# Substitutions in a minibinder against the S4 domain-containing protein YaaA

Target sequence (YaaA, Terrabacteria group): MQIVKIDTPYITLGQLLKVLDVIQTGGQAKWFLAEHVVKVNGEEEDRRGRKIYPQDIVEIDGLEPVRVVAD

Starting binder sequence (85 residues): SPSMKEIMMEIIEKRFSGASEEELKRLKAFIEKVGGKLDKLKTIEEKKEYVEKALKEAFKKGSKMFLEFVLLNIVLKVLNEMENQ

The two are predicted to dock like this:
Amino acid sequence: MQIVKIDTPYITLGQLLKVLDVIQTGGQAKWFLAEHVVKVNGEEEDRRGRKIYPQDIVEIDGLEPVRVVAD
Amino acid sequence: SPSMKEIMMEIIEKRFSGASEEELKRLKAFIEKVGGKLDKLKTIEEKKEYVEKALKEAFKKGSKMFLEFVLLNIVLKVLNEMENQ
């Protein structure tokens, strides 16, 4: 389980993908989500604007699962 | 200091635990090819230029090279960190 610490109430899925090095730019988030399955708390998500809160679990095919936590 | 191949293998072990056996085999082959080329380059700047070019090619391949694209992004981040030390 990879831990991502945030110092805000949430971050968007697009921002998280950039933090995780899955994409280089926010603009790549739409391409990425159109081509790859991402799950937030076990549910598929394809919106880059989806808010990710502390304690959320994000799963991306092939990668170590991620838990977001408050810093 | 570790080789680029060793760095890339460590990244796979830490970040790619969700990869299938076939995906891991593909990633290891990619590390042998790209890591080998990176280890022959003398400077961090040369390595970064090679990785940037490889990123563009992997992006053009889309889902076929998704995991390689992610691996290269992490490698570029590591190279940037090494350059700033």

The site on the target comprised strand residue Gln2, the stretch from Lys18 to Gln24, a helical face bearing Gln28 and Phe32 with His36 just beyond it, and a loop spanning Gly62 to Pro65. The starting binder met it with the end of helix 1, the following loop, and helices 3 and 4. All structures and effects described here were computed predictions, not measurements.

Each variant was compared with the parent sequence, meaning the best design at that point. Below, target residues are labelled as such, and all others belong to the binder.

## Arg15→Pro + Asn73→Asp + Lys77→Tyr

Checked in silico, Arg15→Pro + Asn73→Asp + Lys77→Tyr looked like a large downgrade. All three original residues had engaged target Asp21, Arg15 and Lys77 through salt bridges and Asn73 through a hydrogen bond to its backbone. The variant could not be placed reliably on the target. Removing two positive charges and adding a negative one beside an aspartate was plausibly unfavorable, as was proline in helix 1, but these effects were not separated.

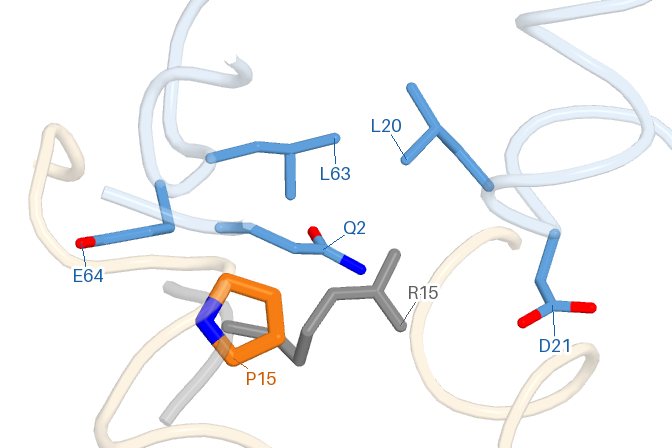
Arg15→Pro laid onto the parent's pose near target Gln2, Leu20, Asp21 and Glu64, with the old side chain gray, the new one orange and target residues blue. In every panel, a dashed line is a polar contact in that particular model; the text goes by what most predictions agree on, which may be fewer bonds.

## Ala19→Asn

The Ala19→Asn variant was assessed next, and its predicted binding was far weaker than that of the parent sequence. Loop residue Ala19 had formed a backbone-to-backbone hydrogen bond with target Gly62, whereas asparagine gave no dependable binding arrangement. Such a close approach of two main chains may leave little room for a larger, polar side chain.

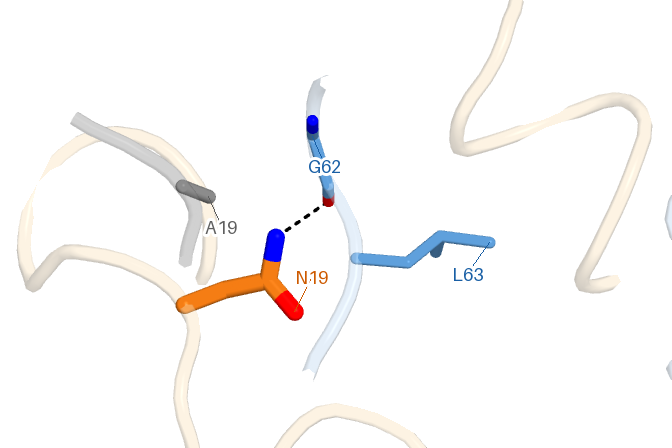
Ala19→Asn beside target Gly62 and Leu63.

## Arg15→Gln + Phe59→Ser + Phe66→His

For Arg15→Gln + Phe59→Ser + Phe66→His, binding was expected to be much weaker than the parent's. Gln15 kept the main-chain hydrogen bond to target Glu64 but lost arginine's contacts with target Gln2, Leu20 and Asp21. In helix 3, Ser59 gave up the packing against target Gln28 and Trp31. In helix 4, His66 still lay against target Phe32 and His36 and bonded to the backbone of target Asp61, but no longer reached target Val22.

Elsewhere, Gly18 gained a backbone bond to target Gly62, and Glu23 came near the like-charged target Asp61. The lost contacts and this repulsion could each have contributed.

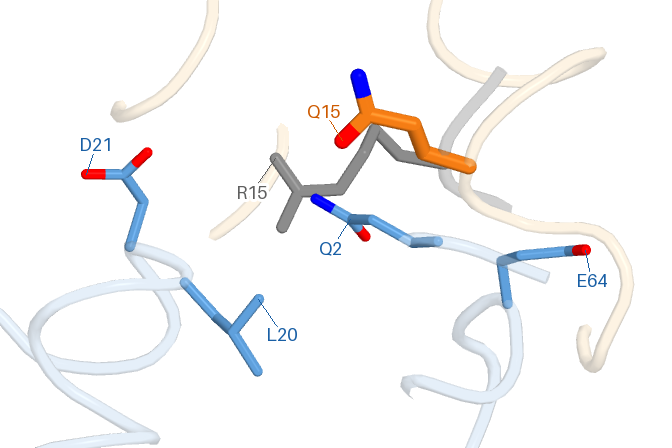
Arg15→Gln with target Gln2, Leu20, Asp21 and Glu64.

## Gly18→Lys

With Gly18→Lys, predicted affinity for the target improved. The loop glycine had only grazed target residues 62 to 64. Lysine made a main-chain hydrogen bond to target Gly62 and packed against target Gly62, Leu63 and Pro65. No salt bridge appeared, suggesting that its long aliphatic stem mattered more than its charge. The substitution was carried forward.

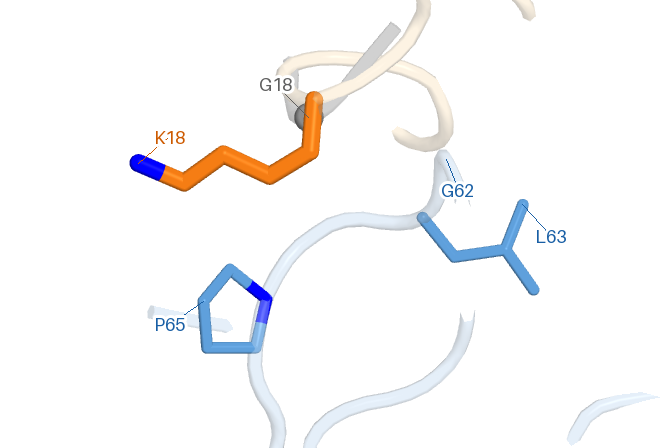
Gly18→Lys with target Gly62, Leu63 and Pro65.

## Lys18→Gly + Arg26→Glu + Lys33→Glu

Modelled binding after Lys18→Gly + Arg26→Glu + Lys33→Glu was worse than that of the parent sequence. Position 18 lost its hydrogen bond and packing on the target loop, although Leu67 regained a contact with target Gly62. Positions 26 and 33, in helix 2, made no persistent target contact with either charge, so the reversion was the likeliest cause.

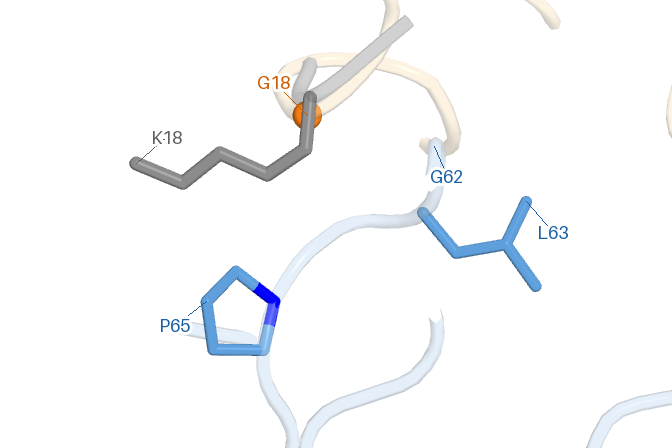
Lys18→Gly with target Gly62, Leu63 and Pro65.

## Ser17→Lys

The predicted outcome of Ser17→Lys was a large loss of binding. The loop serine had hydrogen-bonded to target Glu64. Lysine instead lay against that glutamate and formed a salt bridge, while Val70 lost its packing against target Val22. An exposed ion pair often yields little net energy, and accommodating the longer side chain may have shifted the binder.

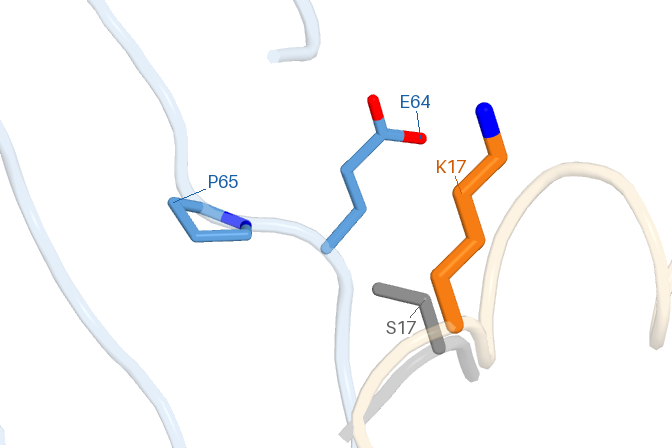
Ser17→Lys beside target Glu64 and Pro65.

## Lys77→Arg

Evaluated computationally, Lys77→Arg appeared to be an upgrade. This helix 4 position kept its salt bridge to target Asp21 and now also packed against that residue. The broad, flat guanidinium group probably covered the aspartate more fully than lysine's amine while supplying the same charge. Arg77 joined Lys18 in the parent sequence.

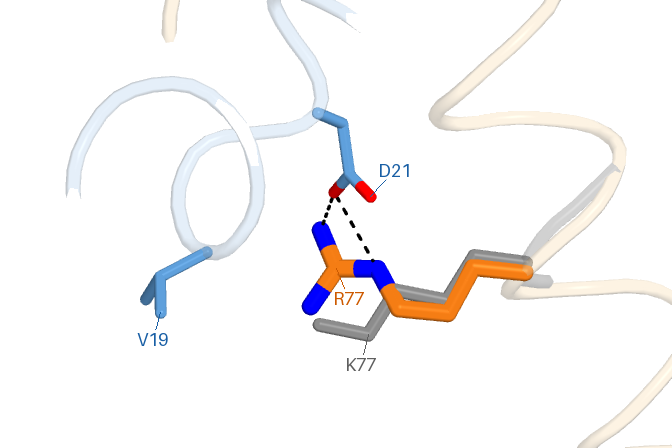
Lys77→Arg with target Val19 and Asp21.

## Lys47→Arg

When Lys47→Arg was assessed, its computed binding was on par with the parent's. Neither side chain at this helix 3 position made lasting contact with the target, so arginine presumably had no partner to benefit from. Lys47 was retained.

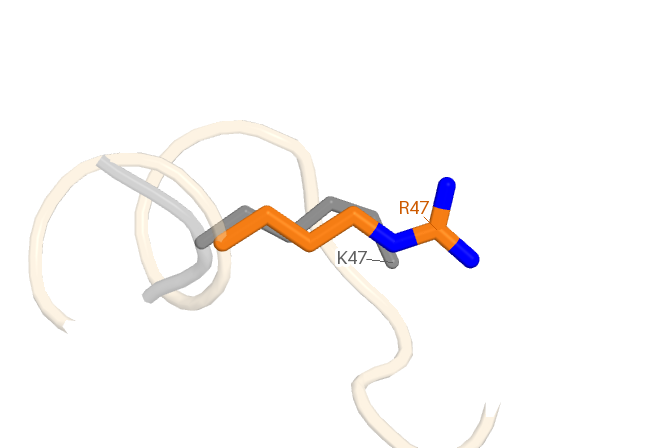
Lys47→Arg, with no target residue close enough to be drawn.

## Lys18→Gly

For Lys18→Gly alone, binding was expected to be weaker than that of the parent sequence. The backbone bond to target Gly62 and the packing against target Gly62, Leu63 and Pro65 again disappeared, and renewed contact between Leu67 and target Gly62 did not compensate. The reversion was thus unfavorable even without the charge reversals in helix 2.

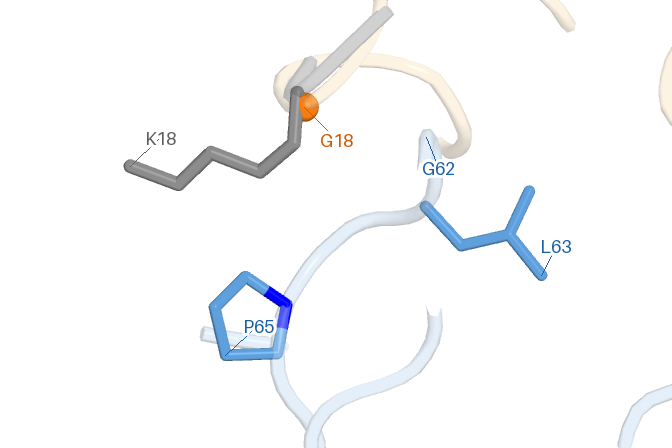
The single Lys18→Gly substitution beside target Gly62, Leu63 and Pro65.

## Arg15→Asn

With Arg15→Asn, computed affinity worsened sharply. In the parent, Arg15 no longer formed a salt bridge with target Asp21, but it rested against target Gln2 and hydrogen-bonded to it and to the backbones of target Leu20 and Glu64. The variant gave no trustworthy model of the complex. Asparagine, although polar, was probably too short to span these partners.

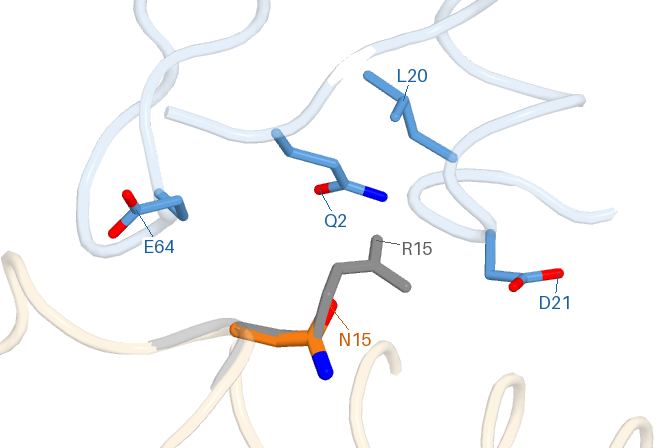
Arg15→Asn with target Gln2, Leu20, Asp21 and Glu64.

## Lys18→Val

Predicted binding after Lys18→Val was worse than the parent's. Valine merely brushed target Gly62, and neighboring contacts rearranged. Ser17 exchanged its hydrogen bond to target Glu64 for a backbone bond to target Gly62, which Ala19 lost. Val70 left target Val22, while Arg15 regained its salt bridge to target Asp21 and Leu67 its contact with target Gly62. A short, β-branched side chain apparently could not reproduce lysine's extended packing, despite being hydrophobic.

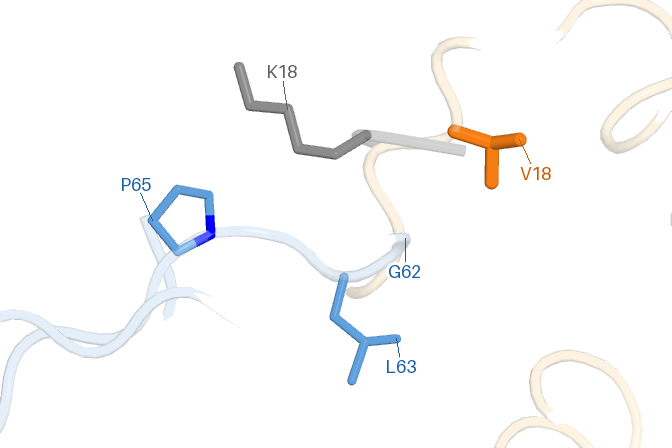
Lys18→Val with target Gly62, Leu63 and Pro65.

## Arg15→Trp + Phe16→Ser + Phe66→Asp

The computed outcome of Arg15→Trp + Phe16→Ser + Phe66→Asp was a severe loss of binding. No reliable placement emerged, so new contacts could not be assigned. Besides Arg15, the variant lacked the Phe16 ring that had covered target Leu63 and the Phe66 ring that had met target Val22, Phe32 and His36. Burying a carboxylate on that largely nonpolar patch would probably be costly, although its share of the loss was unknown.

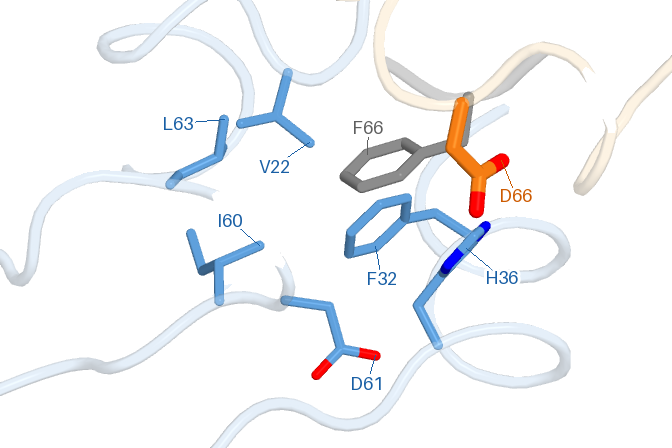
Phe66→Asp laid onto the parent's pose near target Val22, Phe32, His36 and Leu63.

## Ser17→Arg

Tested in silico, Ser17→Arg looked like a major downgrade. Like lysine, arginine replaced the serine hydrogen bond with packing and a salt bridge to target Glu64. A contact was again lost elsewhere, this time the packing of Arg77 against target Asp21. Together, the two variants suggested that small size mattered more at position 17 than complementary charge.

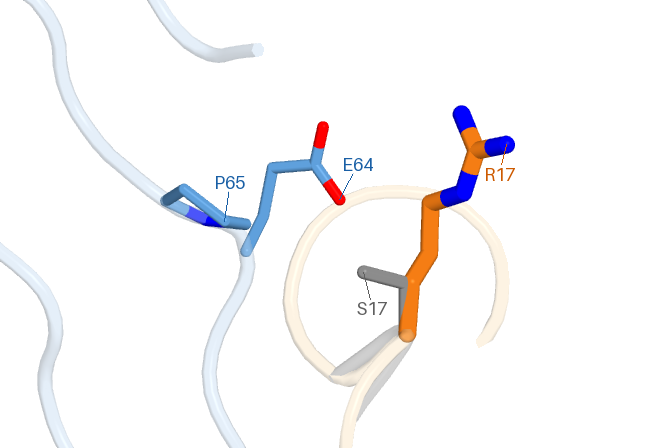
Ser17→Arg beside target Glu64 and Pro65.

## Arg15→Gly + Lys18→Arg + Phe66→Val

The Arg15→Gly + Lys18→Arg + Phe66→Val variant was examined, and its modelled binding was far weaker than that of the parent sequence. Its position on the target was uncertain. Glycine could not supply the side-chain hydrogen bonds of Arg15, and valine offered target Phe32 and His36 less surface than phenylalanine. Whether arginine alone would be tolerated at position 18 remained unresolved.

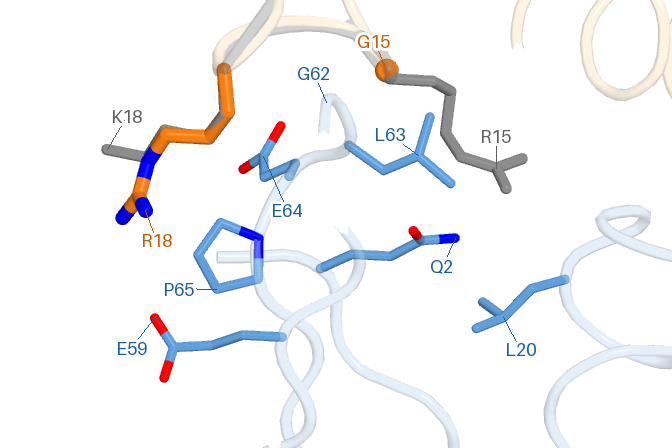
Lys18→Arg and Arg15→Gly with target Gln2, Leu20 and Gly62 to Pro65.

## Lys18→Gly + Leu67→Lys + Glu81→Gln

For Lys18→Gly + Leu67→Lys + Glu81→Gln, expected binding fell far below the parent's. Gly18 kept the backbone bond to target Gly62 but lost lysine's packing. Leu67 had only skimmed the target loop, whereas Lys67 lay against target Gly62 and formed a salt bridge with target Asp61 and a hydrogen bond to its backbone. Position 81 made no stable contact in either form. The contacts did not explain why the loss exceeded that from Lys18→Gly alone.

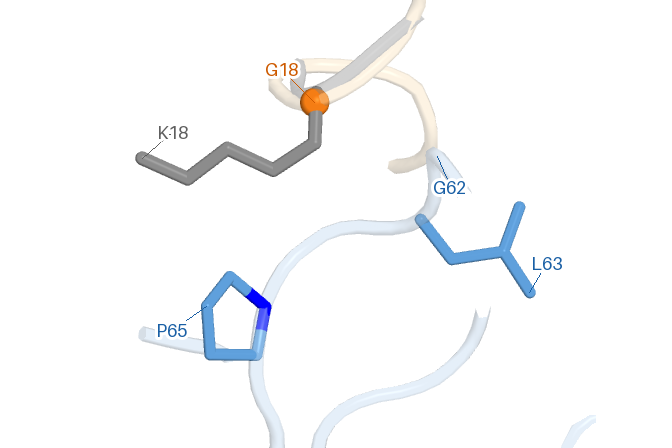
Lys18→Gly in the triple variant, near target Gly62, Leu63 and Pro65.

## Phe69→Tyr

With Phe69→Tyr, predicted affinity was essentially maintained. The ring, in helix 4, stayed against target Gln24, and the added hydroxyl allowed hydrogen bonds to target Gln24 and Gln28. These may simply have replaced bonds to water, giving little net benefit. Phe69 was retained.

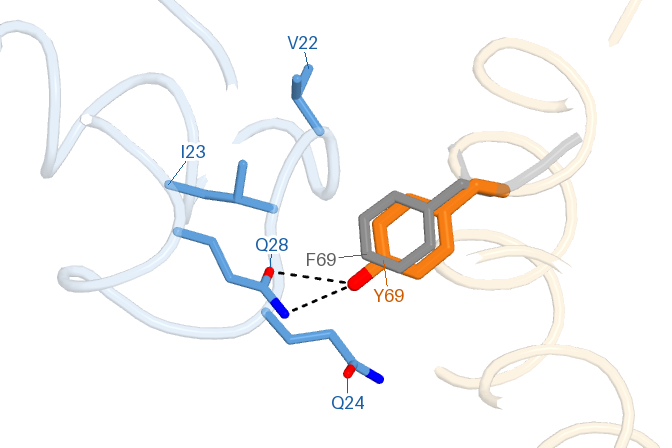
Phe69→Tyr with target Val22, Ile23, Gln24 and Gln28.

## Ile12→Val + Leu55→Gln + Phe66→Trp

Computed binding after Ile12→Val + Leu55→Gln + Phe66→Trp was better than that of the parent sequence. Position 12 in helix 1 made no sustained target contact, and position 55 in helix 3 only grazed target Gln24, both before and after. Trp66 packed against target Phe32 and His36 but no longer against target Val22. Meanwhile, Phe69 gained contact with target Gln28, and Val70 lost contact with target Leu63.

The larger indole ring may have suited the two aromatic target residues, but no variant isolated it, and the other substitutions could have adjusted the helical bundle. All three were carried forward.

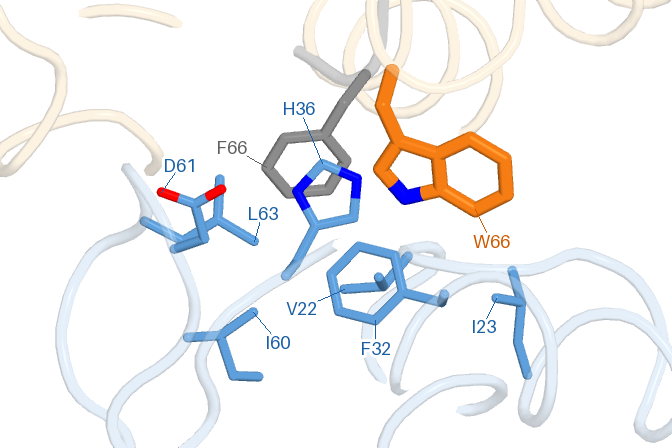
Phe66→Trp near target Val22, Phe32, His36 and Leu63.

## Arg15→His + Lys18→Asn + Arg77→Lys

The modelled outcome of Arg15→His + Lys18→Asn + Arg77→Lys was a large loss of binding. His15 kept only the main-chain bond to target Glu64. Asn18 still touched target Gly62 but lost the hydrogen bond to it and the packing against target Leu63 and Pro65. Lys77 preserved the salt bridge to target Asp21 without arginine's packing. Contacts thinned at all three positions, and the effects probably accumulated.

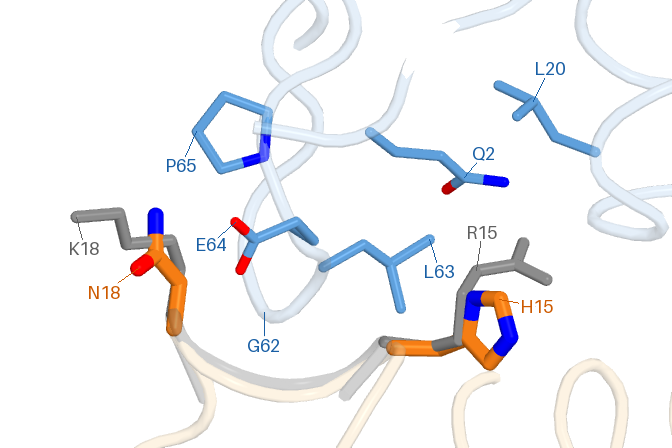
Arg15→His and Lys18→Asn with target Gln2, Leu20 and Gly62 to Pro65.

## Arg15→Thr

Checked computationally, Arg15→Thr appeared to be a downgrade. Threonine maintained the backbone hydrogen bond to target Glu64 but reached neither target Gln2 nor target Leu20. This single substitution supported the inference that the long arginine side chain contributed beyond its main-chain bond. Arg15 was retained.

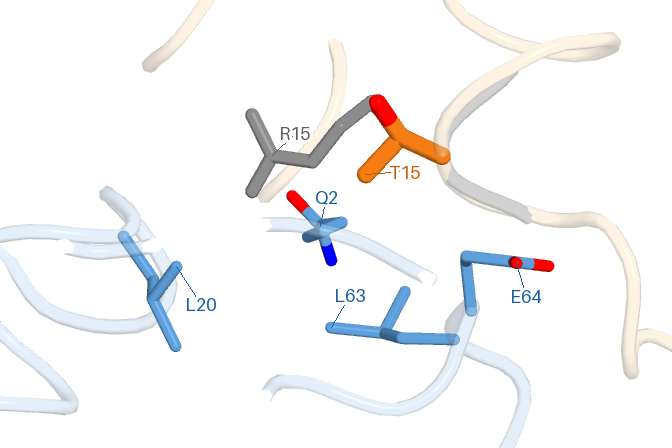
Arg15→Thr with target Gln2, Leu20, Leu63 and Glu64.

## Final design: Ile12→Val + Gly18→Lys + Leu55→Gln + Phe66→Trp + Lys77→Arg

Best sequence overall: SPSMKEIMMEIVEKRFSKASEEELKRLKAFIEKVGGKLDKLKTIEEKKEYVEKAQKEAFKKGSKMWLEFVLLNIVLRVLNEMENQ

This design was predicted to bind far better than the starting sequence, and its interface was modelled with confidence.

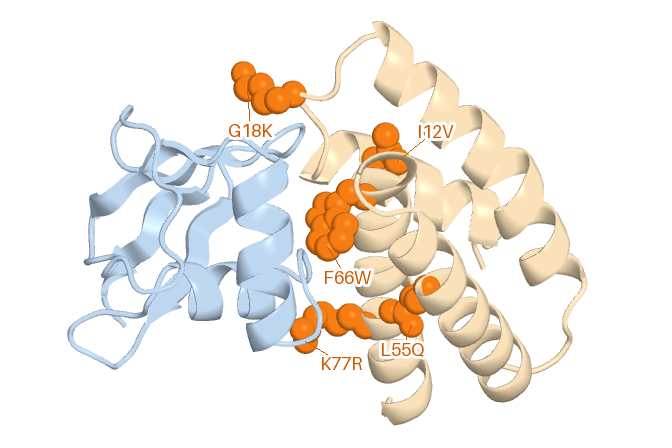
The final complex, with the target pale blue, the binder pale orange and side chains that differ from the start as orange spheres.

## What the predictions favored at this site

The predictions favored a binder segment, positions 15 to 19, lying closely along target Gly62 to Pro65 and secured by main-chain hydrogen bonds. Position 15 called for arginine, long enough to bond with target Gln2 and Leu20, and every variant that replaced it fared worse. Phe16 covered target Leu63, and the extended Lys18 was preferred to glycine or valine. The small Ser17 and Ala19 were strongly preferred to the larger residues tried.

Helix 4 carried most of the remaining interface. Target Asp21 was met by Asn73, Ile74 and a positive charge at position 77, where arginine outperformed lysine. Target Phe32 and His36 were matched by a large aromatic residue at position 66, although tryptophan was tested only in combination. Phe59 and Phe69 lay against target Gln28, with tyrosine tolerated at 69, and Val70 covered target Val22.

The predictions argued against shortening residues 15 or 18, placing long basic side chains at 17, or putting asparagine at 19. Combined variants also cautioned against replacing interface aromatics with small or charged residues. An added salt bridge or hydrogen bond was not in itself enough for a predicted gain, and both single substitutions that helped had added packing against the target.